Mutations in a minibinder against an Activator of Hsp90 ATPase homolog 1-like protein

The target was the Activator of Hsp90 ATPase homolog 1-like protein from Reichenbachiella.

Target sequence: MNTRPFAAEKISQTASFIIDENITLVFPLFDAFEERKWEPSWNPKLIYPETEVIEVGTTFSIDGDNKEPSCLWRVIQFDPASYFIQYFVSTRHRDWTISVKCESEAENTQTKVSVTYTFIGLTPEGNELNRTHINQMYQQDLQDWKQAIDNYLFAS

Starting binder sequence: MSEYEEFLEELEELERRLEEFKKNPTSLEEGKELFEIVRELVRELDRLKREGEVDEEEQEEAMDRLIKAHREILDLIHEIRKRAAQ

All structures and binding effects described here came from computation, not from measurement.

The first mutant carried V42I, in the binder's second helix, where Val42 had packed against the target's Asn22 and Leu25. Swapping in isoleucine was predicted to make a much weaker binder, and the starting design remained the parent sequence. The mutant had no reliably modelled placement on the target. Isoleucine is only one methylene group larger than valine, so the site probably had little room to spare.

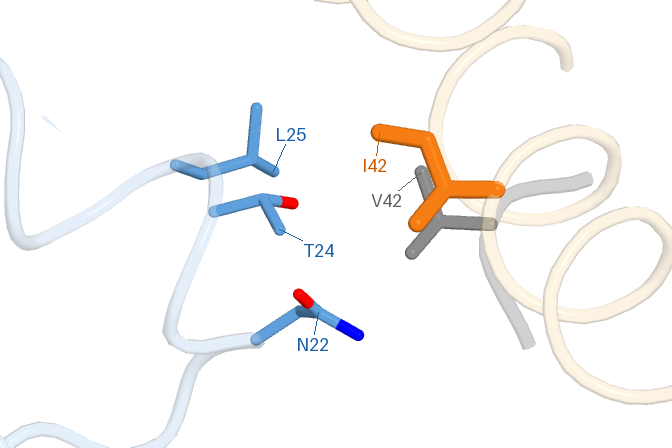
V42I beside the target's Asn22, Thr24 and Leu25, with the old side chain in gray, the new one in orange and target residues in blue. In every panel, a dashed line is a polar contact in that particular model; only those that persist from model to model count as bonds in the text.

The mutant D46Q/Q59Y/R71G altered the second and third helices. Asp46 had hydrogen-bonded to the target's Asn22 and rested against Asn108, Gln59 had made no lasting contact, and Arg71 had formed a salt bridge with the target's Glu34. The computed outcome for binding was a large improvement, and this mutant became the parent sequence. Gln46 kept the bond to Asn22, Tyr59 grazed the target's Thr24, and Gly71 lay lightly against its Lys37 and Tyr152. The binder's Ile67 also gained packing on the target's Pro28. Removing the long arginine may have let the third helix settle differently, but no single mutation could be credited.

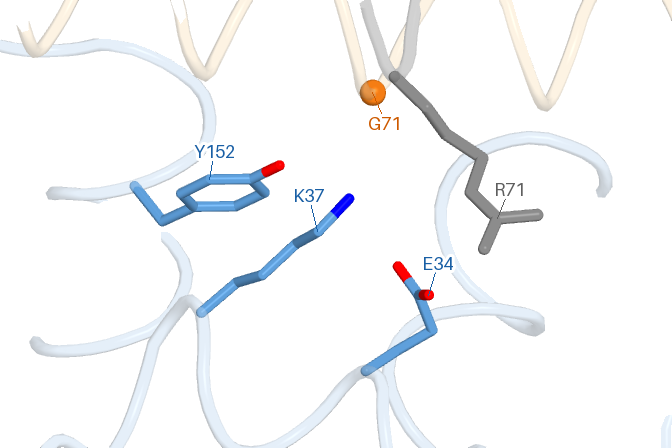
R71G with the target's Glu34, Lys37 and Tyr152.

The mutation I77R replaced a third-helix residue that had no persistent contact with the target. The prediction for binding was a large loss, and the parent sequence was kept. Arg77 hydrogen-bonded to the backbone of the target's Ala155, and the binder's Arg39 gained a backbone bond to the target's Asp20, but the binder's His78 lost its bond to the backbone of Tyr152. The new bonds may not have repaid that loss, or isoleucine may have been supporting the binder's own helical packing.

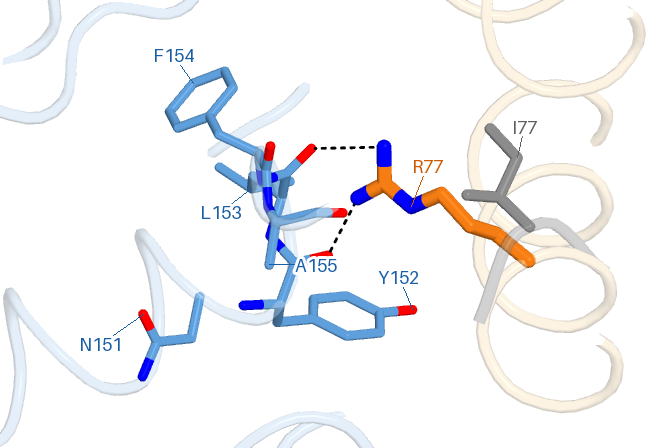
I77R beside target residues Asn151 through Ala155.

The mutant E53K/I77R/R81I combined a loop mutation with two in the third helix. Neither Glu53 nor Ile77 had engaged the target steadily, whereas Arg81 had packed on the target's Ala155 and hydrogen-bonded to its backbone. Swapping in all three was expected to weaken binding, and they were not retained. Lys53 stayed clear of the target, Arg77 bonded to the backbone of Leu153 and Ala155, and Ile81 packed on Ser156. Arg77 may have partly stood in for Arg81, which could explain a milder loss than with I77R alone.

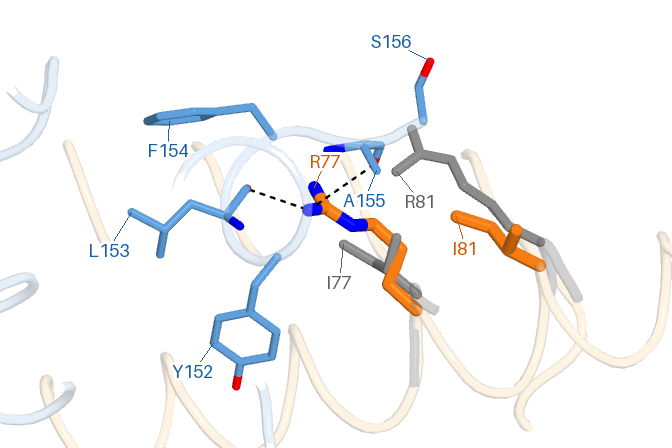
R81I and I77R beside target residues Tyr152 through Ser156.

The next mutant carried R81I by itself, replacing the arginine that held the target's Ala155. The modelled result was a large decline in binding, so the parent sequence stood. No dependable bound arrangement emerged. An isoleucine side chain cannot donate a hydrogen bond, and here there was no Arg77 to offer a substitute to the target's backbone.

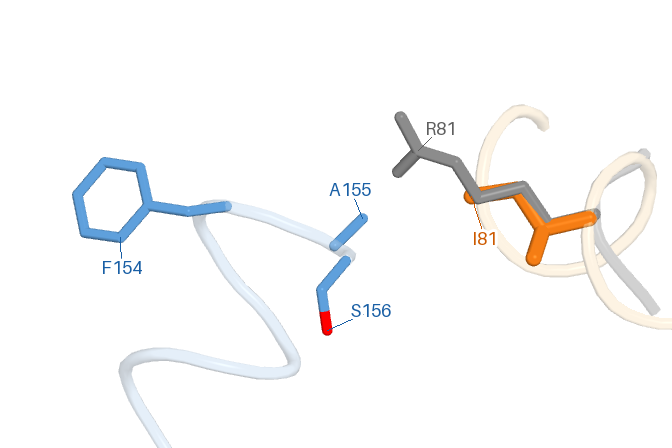
R81I, laid onto the parent's pose, with the target's Phe154, Ala155 and Ser156.

The mutation H78M lay one turn earlier in the third helix, where His78 had packed on the target's Tyr152 and hydrogen-bonded to its backbone. The binding prediction was a large loss, and histidine was kept. The mutant could not be placed on the target with confidence. Methionine can pack against an aromatic ring but has no side-chain NH, which suggested that the histidine's hydrogen bond mattered.

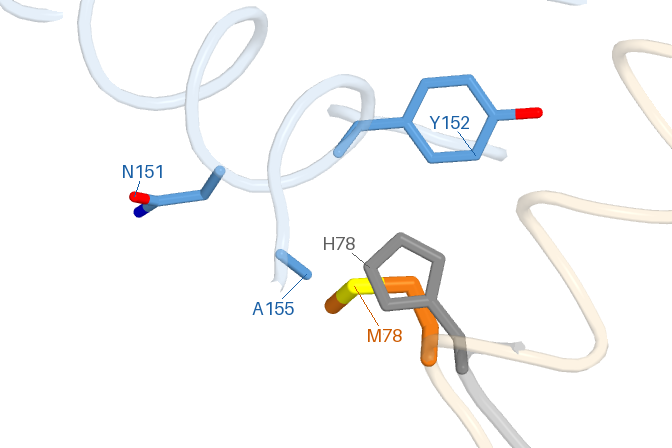
H78M with the target's Asn151, Tyr152 and Ala155.

The mutant E20R/F21Y/R81I changed the binder's Glu20 and Phe21, first-helix residues with no sustained target contact, along with Arg81, the partner of the target's Ala155. These substitutions were predicted to leave a far weaker binder and were discarded. The bound position was uncertain. R81I had done as much alone, so the result said little about the other two mutations.

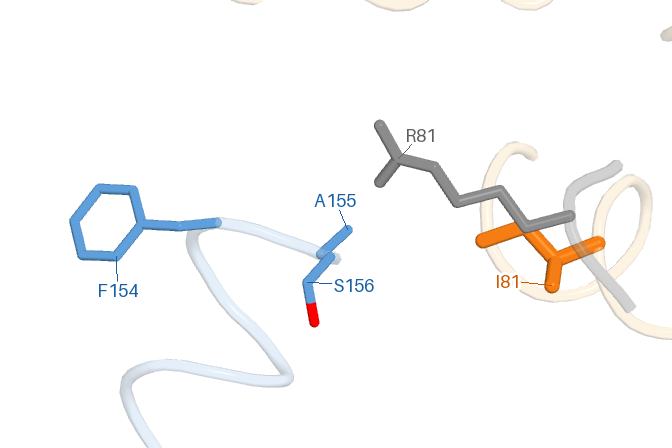
R81I from the triple mutant, superimposed on the parent's pose, near the target's Phe154, Ala155 and Ser156.

The mutation E20R was then made alone, reversing the charge at a binder position that had not engaged the target. The computed outcome was essentially no change in binding, and the parent sequence was kept. Arg20 likewise found no partner on the target, and was probably too distant for its charge to matter.

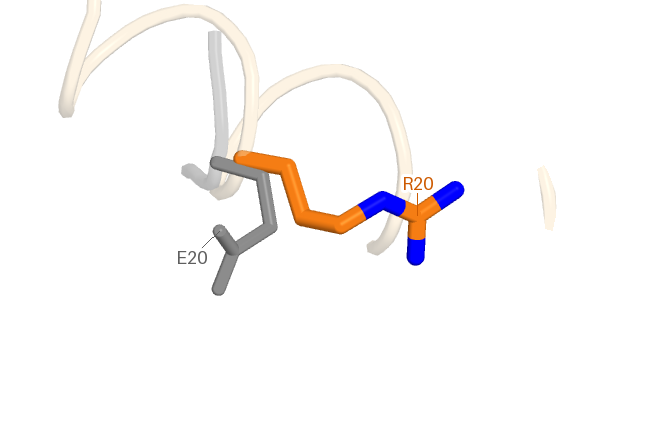
E20R, with no target residue close enough to be drawn.

The mutant R81Q put a shorter, neutral polar side chain in place of the arginine that packed on and bonded to the target's Ala155. The forecast for binding was a loss, and arginine stayed. Gln81 preserved the backbone hydrogen bond but not the packing. It fared better than isoleucine alone, suggesting that the bond supplied part of arginine's value and that length or positive charge, near the target's C-terminus, supplied the rest.

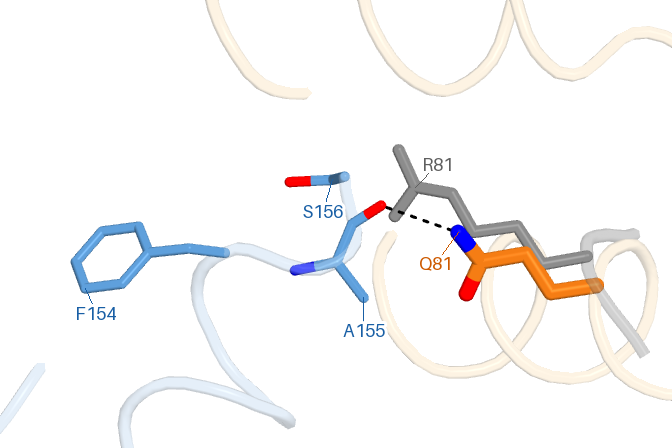
R81Q with the target's Phe154, Ala155 and Ser156.

The mutation F35L lay in the second helix, where Phe35 made only glancing contact with the target's Glu21 and Leu153 in the parent sequence. Swapping in leucine was predicted to give a much stronger binder, and this mutant became the new parent sequence. Leu35 itself only brushed Leu153, but two hydrogen bonds appeared elsewhere, from the binder's Arg39 to the backbone of Leu153 and between the binder's Asp75 and the target's Tyr152. The aromatic ring had probably taken up space without packing well, and the smaller leucine may have let these polar groups reach their partners.

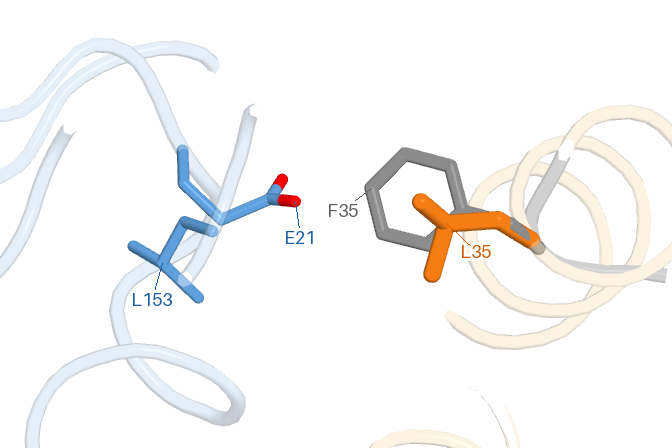
F35L with the target's Glu21 and Leu153.

The mutant R50Q removed a charge from the second helix, where Arg50 had just reached the target's Asn108. Modelled binding was about the same, and the mutation was not adopted. Gln50 made no regular contact with the target, implying that the arginine's light touch had contributed little.

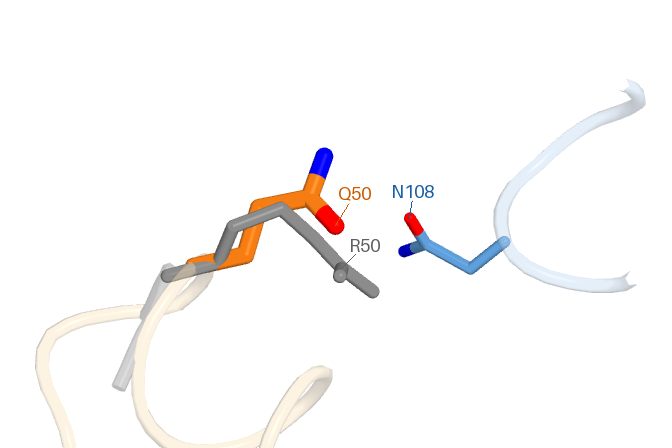
R50Q with the target's Asn108.

The mutant R39D/Q46N/L74M changed three interface residues. Arg39 had packed on the target's Glu21 and Phe154, formed a salt bridge with Glu21 and bonded to the backbone of Leu153. Gln46 had bonded to the target's Asn22, and Leu74 had packed on its Tyr152 and Leu153. The prediction was a large loss of binding, and the parent sequence stood. No credible complex was obtained. Aspartate facing Glu21 would turn attraction into repulsion, a plausible cause, although the three effects were not separated.

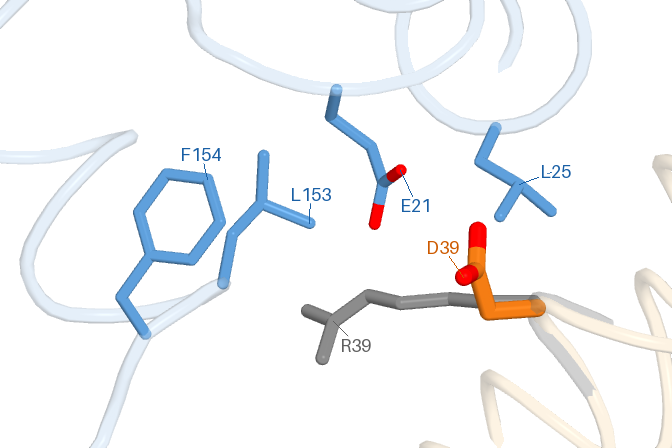
R39D, laid onto the parent's pose, with the target's Glu21, Leu25, Leu153 and Phe154.

The mutant K32I/L74D/H78F altered residues facing the target's C-terminal stretch. Lys32 had packed on Ser156 and bonded to its backbone, Leu74 had lain against Tyr152 and Leu153, and His78 had bonded to the backbone of Tyr152 while packing on it and Ala155. The exchange was expected to leave a much weaker binder and was not carried forward. The mutant had no well-defined position on the target. It lacked two hydrogen-bond donors and put a charge into a nonpolar contact, and any of these changes could have been responsible.

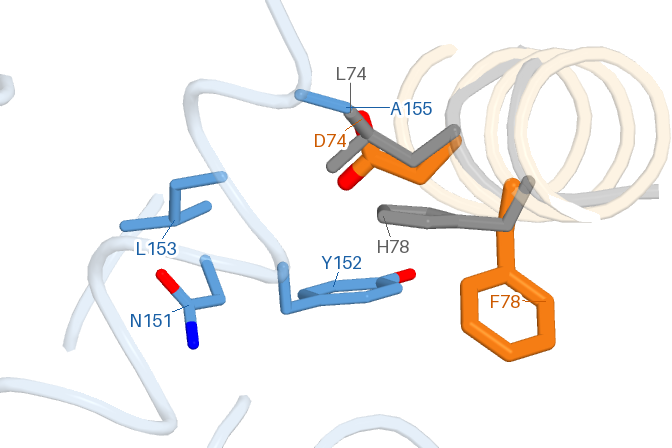
L74D and H78F, superimposed on the parent's pose, with the target's Asn151, Tyr152, Leu153 and Ala155.

The mutation R50A cut back the binder arginine that skimmed the target's Asn108 to a methyl group. The computed outcome for binding was no appreciable change, and Arg50 was kept. Ala50 did not engage the target, while the binder's Ile67 picked up packing on the target's Thr24 without evident benefit. As with glutamine, position 50 appeared to be peripheral.

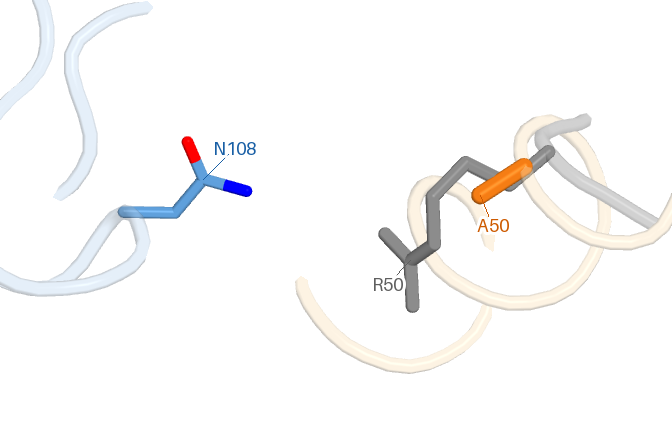
R50A with the target's Asn108.

The mutant L35V/R39M/I67Q replaced Leu35, which brushed the target's Leu153, Arg39, which held its Glu21, Leu153 and Phe154, and Ile67, which packed on its Pro28. The binding forecast was a large loss, and the parent sequence was unchanged. The modelled placement was unreliable. Methionine could not reproduce arginine's salt bridge or hydrogen bond, glutamine brought a polar group to a proline ring, and valine favors helices less than leucine does. Their separate shares remained unknown.

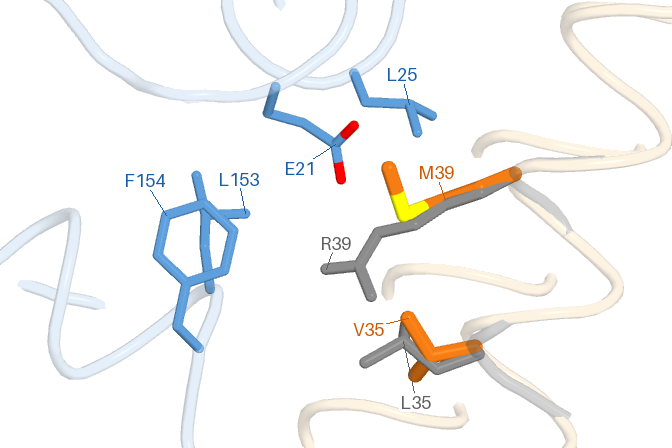
R39M and L35V, laid onto the parent's pose, with the target's Glu21, Leu25, Leu153 and Phe154.

The mutation E60A removed a third-helix carboxylate that had no steady partner on the target. Swapping in alanine was predicted to leave an equally good binder, and the parent sequence was retained. Ala60 also stayed out of the interface, and because both residues suit a helix, little was presumably disturbed.

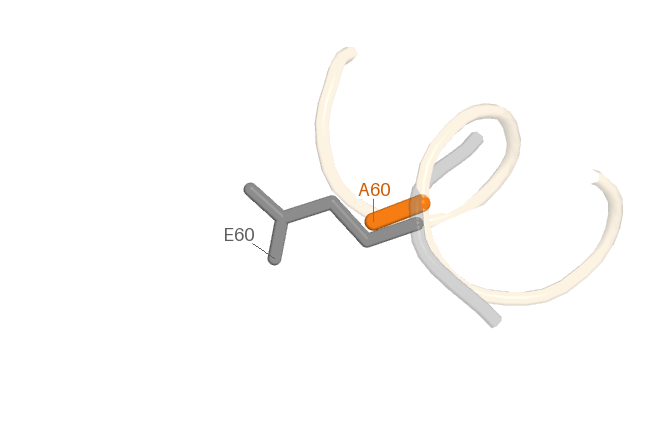
E60A, with no target residue near enough to be shown.

In the mutant Q46L/H70V/D75N, the replaced Gln46 had bonded to the target's Asn22 and His70 had packed on its Leu25. Asp75 had packed on and formed a salt bridge with the target's Lys37, besides hydrogen-bonding to Tyr152. The modelled outcome was a steep decline in binding, and the mutations were dropped. No convincing bound structure resulted. Leucine could not bond to Asn22, valine offered less reach toward Leu25, and asparagine lacked the charge to pair with Lys37, so the loss may have had several sources.

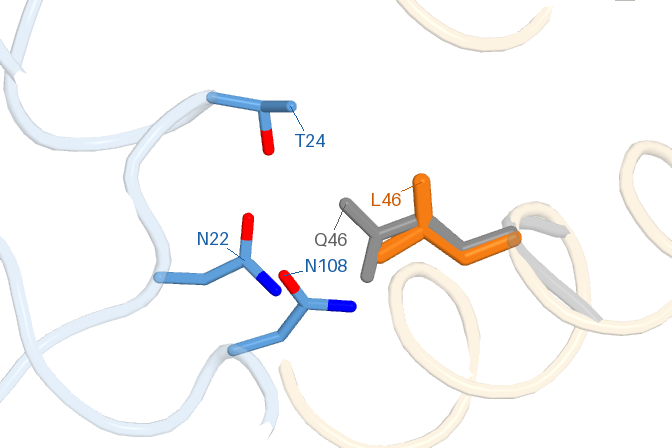
Q46L, superimposed on the parent's pose, with the target's Asn22, Thr24 and Asn108.

The mutant I77L exchanged the binder's Ile77, by now in faint contact with the target's Ala155, for its isomer. The prediction for binding was no real change, and isoleucine was kept. Leu77 had no lasting target contact. Set beside the arginine mutants, this suggested that position 77 suited a medium-sized nonpolar residue and did not need to grip the target.

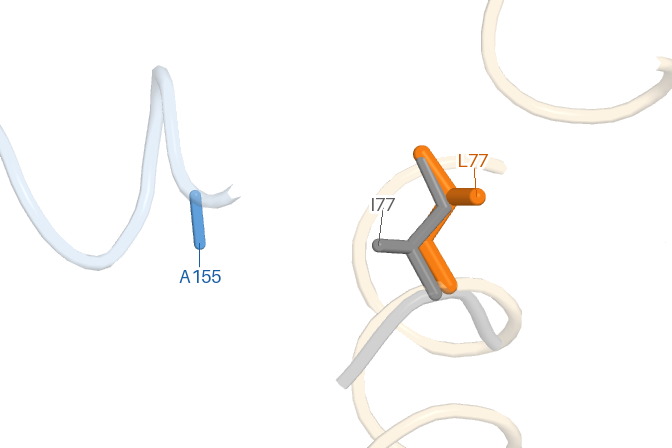
I77L with the target's Ala155.

The best design overall carried F35L/D46Q/Q59Y/R71G. It was predicted to bind far better than the starting design, with a confidently modelled interface.

Final binder sequence: MSEYEEFLEELEELERRLEEFKKNPTSLEEGKELLEIVRELVRELQRLKREGEVDEEEYEEAMDRLIKAHGEILDLIHEIRKRAAQ

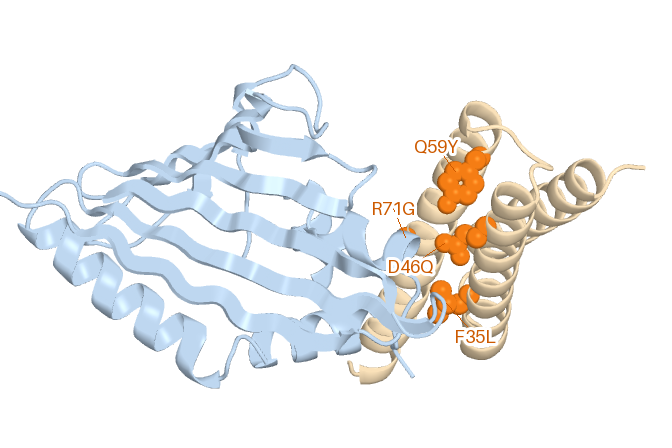
The whole final complex, with the target in pale blue, the binder in pale orange and the side chains that differ from the start as orange spheres.

The predictions favored a binder whose second and third helices offered hydrogen-bond donors to the backbone of the target's C-terminal stretch. Binder residues Lys32, Arg39, His78 and Arg81 bonded to Ser156, Leu153, Tyr152 and Ala155, respectively, and single mutations supported histidine at 78 and arginine at 81. Complementary charges paired the binder's Arg39 and Asp75 with the target's Glu21 and Lys37, and a polar residue at binder position 46 met Asn22. Packing came from the binder's Val42 and His70 on Leu25, Met63 on Thr24, Ile67 on Pro28, and Leu74 on Tyr152 and Leu153. Support for most of these roles came only from modelled contacts and combined mutants.

The predictions also favored modest size at close contacts, with leucine over phenylalanine at binder position 35 and valine over isoleucine at 42. Gln46, Tyr59 and Gly71 were favored as a set. Arginine at 77 and nonpolar replacements for the backbone-binding donors were disfavored, whereas the single mutations tried at positions 20, 50 and 60 made little difference.